Our target is a bacterial PIN domain-containing protein: MRAIIDTNVFIAGLLWRGSPHVLLEHAHAGTLTVISSSTLIAELAGVLGRAKFAAILSMTSTSLERTTAEVRQLAEIIDPPPLEHPVCRDSTDDHVLALALSANADMVVSGDDDLLVLGSFANIPIVTPAEADQRLVR

And here is our starting minibinder, 93 residues long: GLEYEIEFEPLSDDEVRVEVEVEWEGQKASNTFIIDMPLSDAAQKFLAEELEKLMSEITFDDEDDKLFAALLIYNLIVVTVREMKEEIDELNQ

This is the structural model for those sequences.
Amino acid sequence: MRAIIDTNVFIAGLLWRGSPHVLLEHAHAGTLTVISSSTLIAELAGVLGRAKFAAILSMTSTSLERTTAEVRQLAEIIDPPPLEHPVCRDSTDDHVLALALSANADMVVSGDDDLLVLGSFANIPIVTPAEADQRLVR
Amino acid sequence: GLEYEIEFEPLSDDEVRVEVEVEWEGQKASNTFIIDMPLSDAAQKFLAEELEKLMSEITFDDEDDKLFAALLIYNLIVVTVREMKEEIDELNQ
Repeated sequence: MRAIIDTNVFIAGLLWRGSPHVLLEHAHAGTLTVISSSTLIAELAGVLGRAKFAAILSMTSTSLERTTAEVRQLAEIIDPPPLEHPVCRDSTDDHVLALALSANADMVVSGDDDLLVLGSFANIPIVTPAEADQRLVR
Repeated sequence: GLEYEIEFEPLSDDEVRVEVEVEWEGQKASNTFIIDMPLSDAAQKFLAEELEKLMSEITFDDEDDKLFAALLIYNLIVVTVREMKEEIDELNQ
């Protein structure tokens, strides 16, 4: 199964033992292929690089460099062409859709209401981390 | 910004009651729950679930702010509970 995981879900999976973390456990086990891009990794680095996240990184005994390296090691990296037409308000959200299309993703995992409200894109379901975990349970 | 208060009451060597209050832009939410010590994977998952309930009571305009609030409180609780268990273990040696 191939999934696009948006930036905030990935960060949560790295730093929080909830539904997003279970997805990363599946990726480590090889039961889920996580798809990312240079753009999404740069966005992740931008978010974690904000001063307010410094305390969180310290508490978890990690760093911006270690978290971005873990993402690059865990994910298959694809850099898609942009969508022909804007779909979302945020260009980062459109990039997630472009990546899902280009990578033949089975799902997009997001907590962002602007993505979730679409329900699907090009027959690719857009689901919450909890719904994604349910899809991976046998 | 984010305002919070987290209170910890040890119930035994193996359990602690946690009370969390959060305020974000005039919105208030609270939750009280009991966590096992030491923090197993199951206890950490339970903590995450209880904090998801708490955060669902607040509307954040920016998803980065919601992520920050959730992660800060989660990791403050994890660190604190681990420190409490270490202190208990030292006293029992």

Let's look at the site. The binder's first helix lies against a target loop carrying W16 and R17. Its second helix touches that loop too, and covers a largely hydrophobic surface that includes the target's I11, L15, F53, I56 and M59, bordered by R50 and K52. Nothing here is measured; every structure and outcome is a prediction.

## Design 1: D64N

Taken on its own, D64N is predicted to be binding-neutral. On the second helix, asparagine keeps aspartate's hydrogen bond to target N8 and its contact with V47, and still touches R50, though without a salt bridge. The charge therefore seems dispensable. Our starting design remains the parent sequence, the best so far.

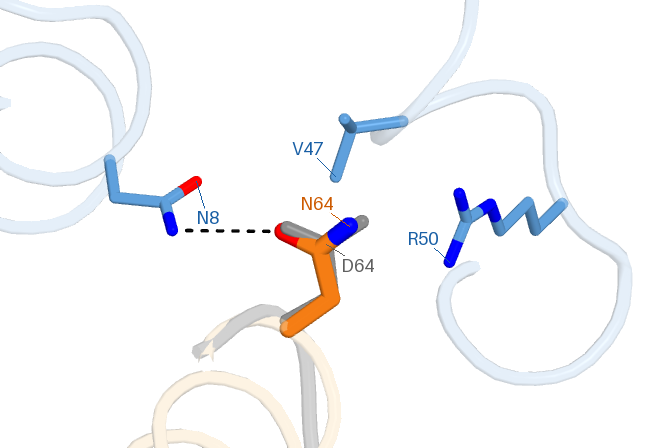
D64N beside target N8, V47 and R50, with the old side chain gray, the new one orange and target residues blue. These views use one predicted model apiece and draw its polar contacts as dashes; the discussion ignores those that don't recur across predictions.

## Design 2: K45Y

In the K45Y variant, predicted recognition of the target improves over the parent sequence. This first-helix lysine only grazes target R17, whereas tyrosine rests against R17, G18 and V22. Its broad ring probably covers surface that a flexible lysine leaves exposed. We carry K45Y forward.

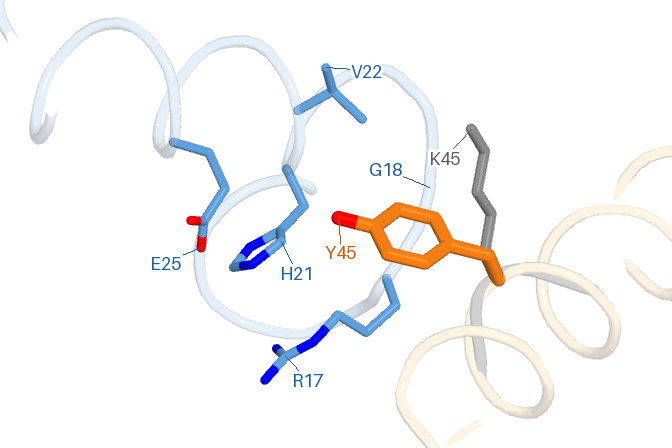
K45Y with target R17, G18, H21, V22 and E25.

## Design 3: L67V and V79I

If we make L67V and V79I, binding is expected to be far poorer. On the second helix, L67 reaches target N8, I11, A12 and F53; valine reaches only N8. Position 79 touches target M59 either way, while binder D41 loses its salt bridge to target R17. Shortening residue 67 is the likeliest cause, though neither replacement is isolated.

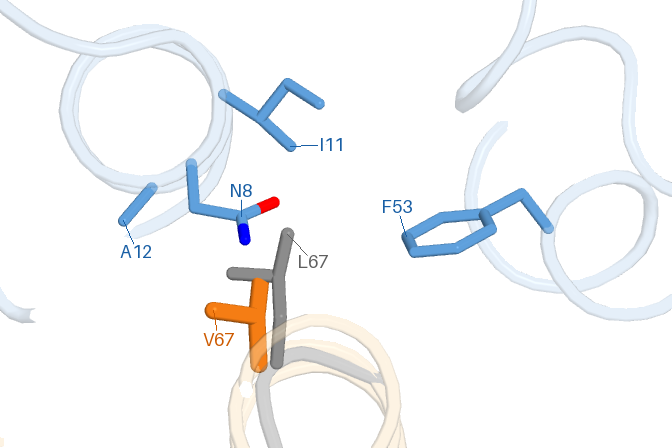
L67V with target N8, I11, A12 and F53.

## Design 4: A48T

Against the parent sequence, A48T gives stronger predicted binding. Threonine keeps this first-helix position against target W16 and extends to G18, plausibly filling space beside the loop. Binder D64 also settles against target R50. We keep this replacement.

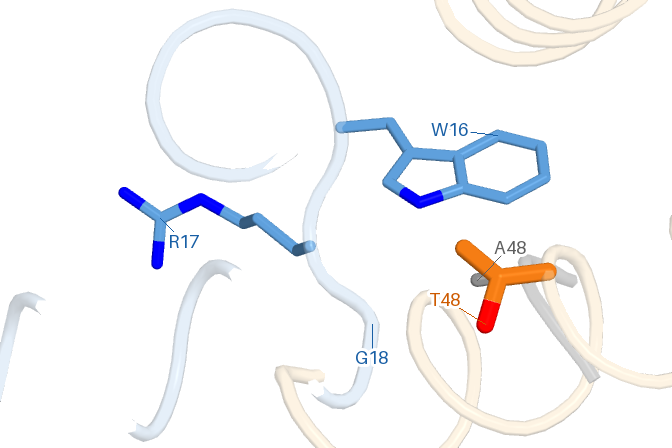
A48T with target W16, R17 and G18.

## Design 5: F68W and A70S

With F68W and A70S, the modelled design looks like a better binder than the parent sequence. Both sit on the second helix. Tryptophan retains phenylalanine's contacts with target K52 and F53, gives up I56, and hydrogen-bonds to the K52 backbone. Serine, like alanine, touches target W16.

Elsewhere, binder T48, L51 and D64 lose packing against target G18, W16 and R50, respectively. The new hydrogen bond may outweigh those losses, but we can't yet divide the credit. Both replacements go forward.

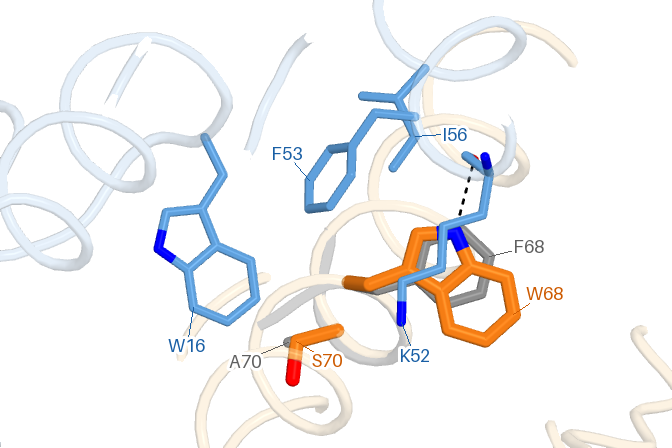
F68W and A70S with target W16, K52, F53 and I56.

## Design 6: Y45I

Taken alone, Y45I is predicted to disfavor binding. Isoleucine merely brushes target R17 and leaves G18 and V22, while binder T48 loses a hydrogen bond to the R17 backbone. Binder T48, L51 and Y74 gain packing against the loop, apparently too little to make up for the ring.

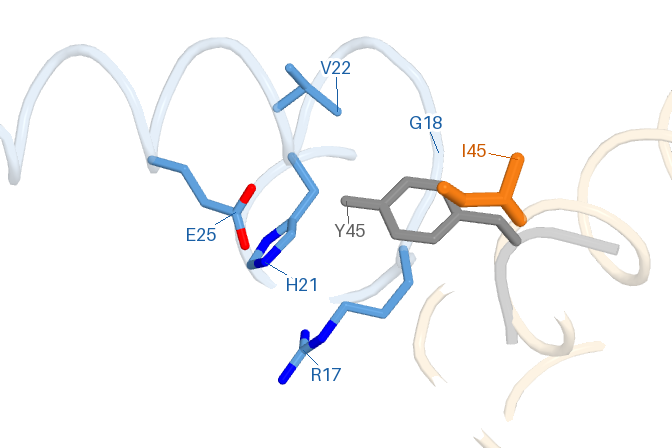
Y45I with target R17, G18, H21, V22 and E25.

## Design 7: L72M

In the L72M variant, computed recognition is about equal to that of the parent sequence. This second-helix leucine touches target I56, and methionine adds A55 and M59. More contact brings no clear gain, perhaps because a flexible chain costs more to hold still. We keep leucine.

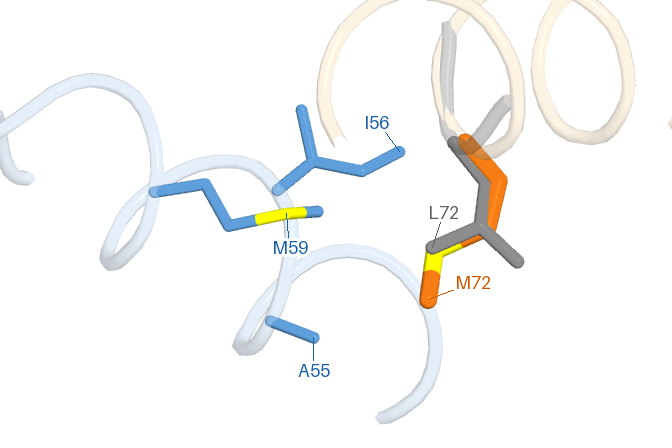
L72M with target A55, I56 and M59.

## Design 8: Y45N

If we make Y45N, predicted binding is far poorer. Where tyrosine covers target R17, G18 and V22, asparagine only skims R17 and G18. A small polar group seems a poor substitute for the ring, even with binder E63 no longer close to the like-charged target D112.

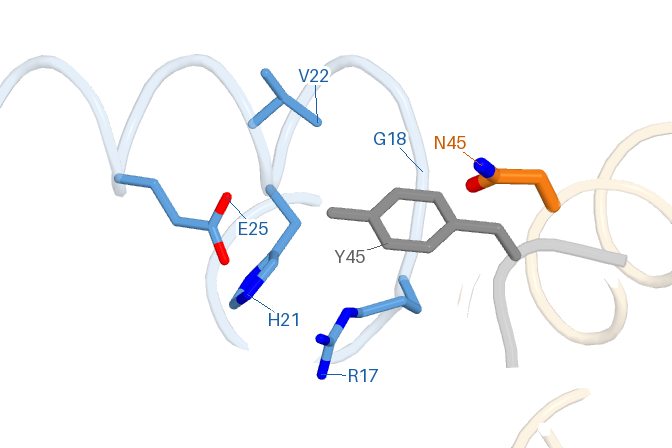
Y45N with target R17, G18, H21, V22 and E25.

## Design 9: L72Y and Y74K

Now L72Y with Y74K versus the parent sequence: much weaker predicted binding. Tyrosine at 72 keeps target I56 and adds M59. Nearby, lysine at 74 still touches target W16 but loses the hydrogen bond to the R17 backbone. Among other shifts, binder N75 loses its bond to the backbone of target L15. Those bonds may matter, but either replacement could be responsible.

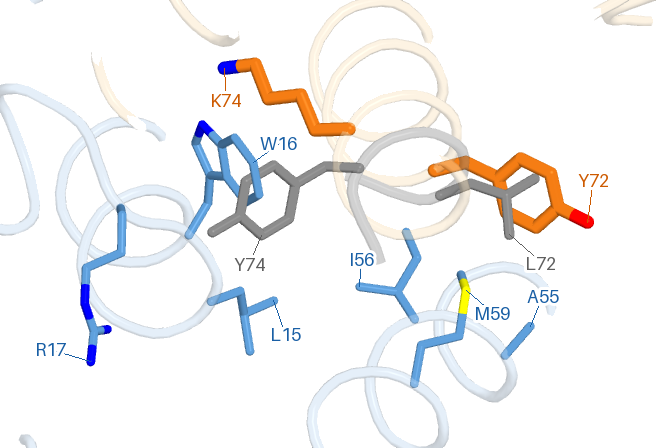
L72Y and Y74K with target L15, W16, R17, A55, I56 and M59.

## Design 10: W68L

The modelled W68L variant looks like a much worse binder than the parent sequence. Leucine still meets target K52 and F53, but its side chain cannot hydrogen-bond to the K52 backbone. Hydrophobicity alone seems insufficient; tryptophan's breadth and its ring NH may both count.

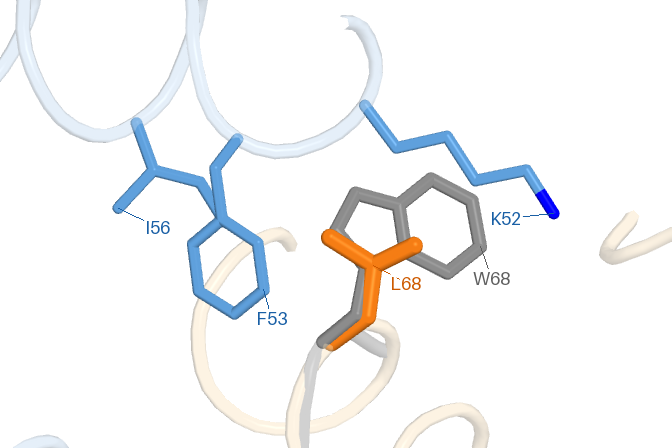
W68L with target K52, F53 and I56.

## Design 11: D65T

By itself, D65T appears binding-neutral in the prediction. This second-helix aspartate forms a salt bridge with target K52, which threonine hardly reaches. Salt bridges often contribute little when water competes for the charges, and that may apply here. D65 stays.

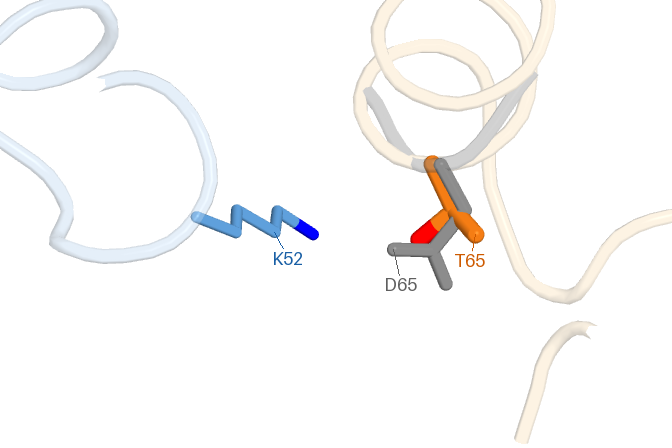
D65T with target K52.

## Design 12: E63A

With E63A, predicted recognition roughly matches the parent sequence. This second-helix glutamate lies against target D112, negative beside negative. Alanine removes that pairing and just grazes target N8. Perhaps relieved repulsion and lost packing cancel, or neither matters much. E63 stays.

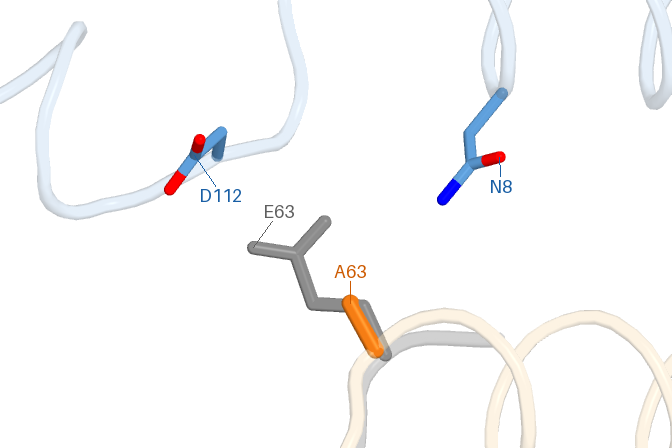
E63A with target N8 and D112.

## Design 13: L67R

If we make L67R, binding is expected to be far poorer. Leucine nestles against target N8, I11 and A12; with arginine, the binder can't be placed reliably, so we have no new contacts to read. A long, charged side chain probably fits badly on this mostly nonpolar patch.

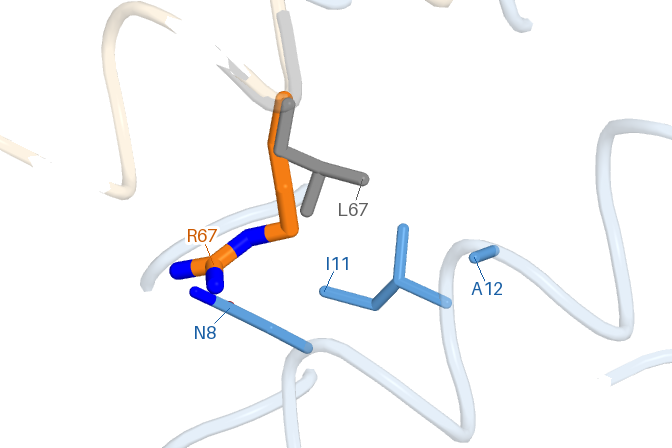
L67R, laid onto the earlier design's pose, with target N8, I11 and A12.

## Design 14: W68D

Compared with the parent sequence, W68D is predicted to bind far more weakly. No trustworthy bound arrangement emerges. We can infer that a small, charged aspartate supplies neither tryptophan's cover for target K52 and F53 nor its hydrogen-bond donor.

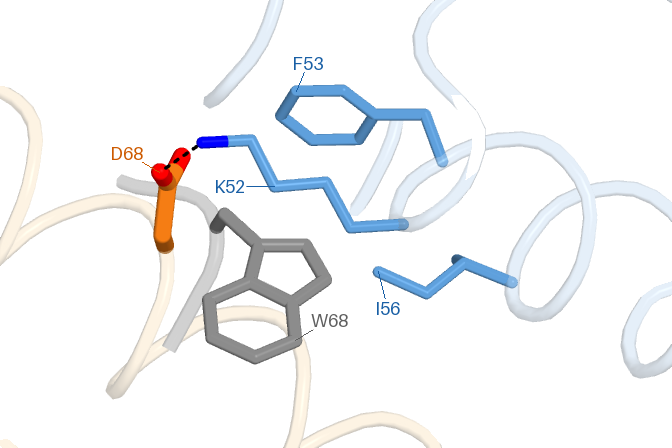
W68D with target K52, F53 and I56.

## Design 15: Q44D

The modelled Q44D variant looks like a much worse binder than the parent sequence. You might expect an acid to suit target R17, but both residues touch it from the first helix without a salt bridge. Among shifts elsewhere, binder N75 loses its hydrogen bond to target L15. The local contacts don't explain so large a drop.

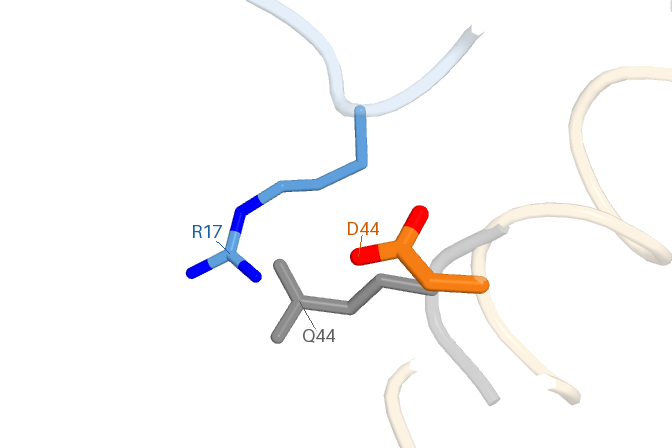
Q44D with target R17.

## Design 16: Y45Q and Y74F

Taken together, Y45Q and Y74F are predicted to disfavor binding strongly. Glutamine leaves target G18 and V22 and scarcely reaches R17. Phenylalanine lies against target W16 and R17 but lacks the hydroxyl for the backbone hydrogen bond. The other replacements at 45 suggest that losing that ring contributes; Y74F's share remains unknown.

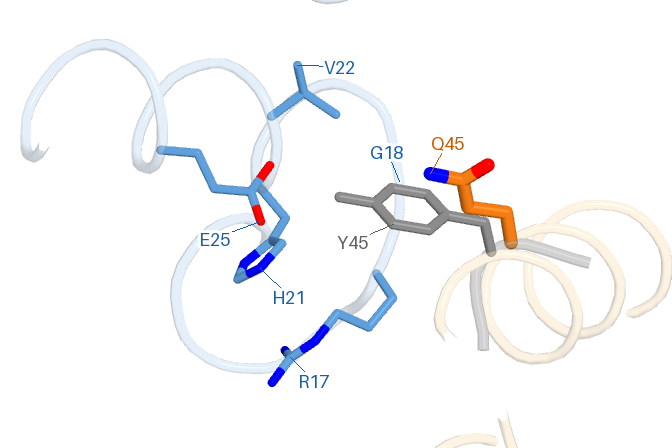
Y45Q with target R17, G18, H21, V22 and E25.

## Design 17: Y74M

In the Y74M variant, predicted recognition is far poorer than in the parent sequence. Methionine keeps contact with target W16 but loses the bond to the R17 backbone. Binder T48 and W68 shift contacts, and binder E52 leaves W16. With position 74 now isolated, tyrosine's ring, its hydroxyl or both seem important.

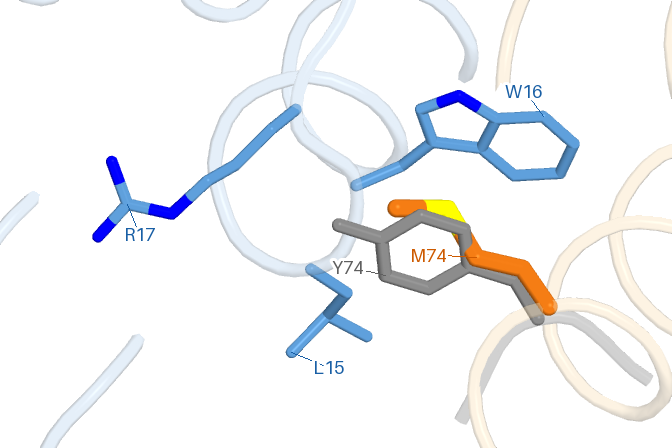
Y74M with target L15, W16 and R17.

## Design 18: E63I and L71N

If we make E63I and L71N, binding is expected to be far poorer. Isoleucine leaves target D112 and only brushes N8 and G111. On the second helix, L71 meets target L15, W16 and I56; asparagine loses W16, as does binder E52, although binder L67 gains target F53. Since position 63 tolerates alanine, a polar group at 71 is the likelier cause, though it isn't tested alone.

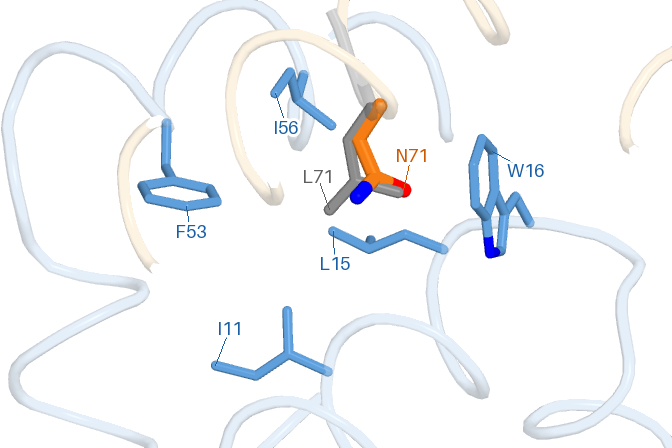
L71N with target I11, L15, W16, F53 and I56.

## What this target wants

Our best sequence is design 5, which carries K45Y, A48T, F68W and A70S and is predicted to bind far better than the start, with a confidently modelled interface: GLEYEIEFEPLSDDEVRVEVEVEWEGQKASNTFIIDMPLSDAAQYFLTEELEKLMSEITFDDEDDKLWASLLIYNLIVVTVREMKEEIDELNQ

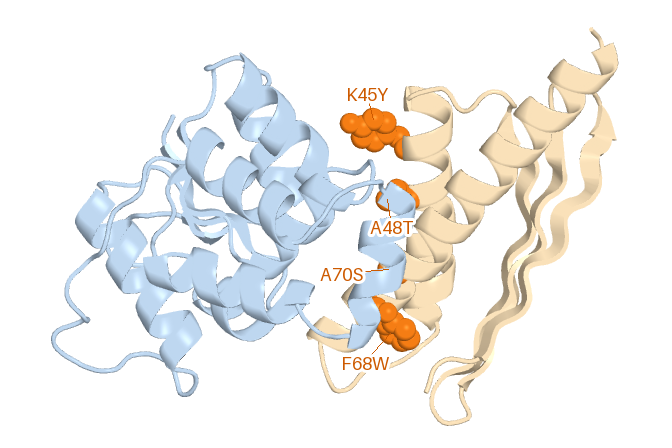
The whole final complex, target pale blue and binder pale orange, with side chains that differ from the start as orange spheres.

So what do the predictions favor? Around the target's W16 and R17 loop, they favor a binder with tyrosine at 45 reaching toward target V22, threonine at 48 and tyrosine at 74 bonding to the loop's backbone, and glutamine over aspartate at 44. Against the target's helices, they favor leucine at 67, probably leucine at 71, and tryptophan at 68, which combines broad packing with a backbone hydrogen bond. Serine at 70 comes along, its own contribution unknown.

They disfavor giving up the aromatic residues at binder positions 45, 68 and 74, or introducing the charges tried at 67 and 68. Removing a single negative charge at 63, 64 or 65, or putting methionine at 72, changes little. Predicted binding here seems to rest on well-fitted side chains and backbone hydrogen bonds more than on salt bridges.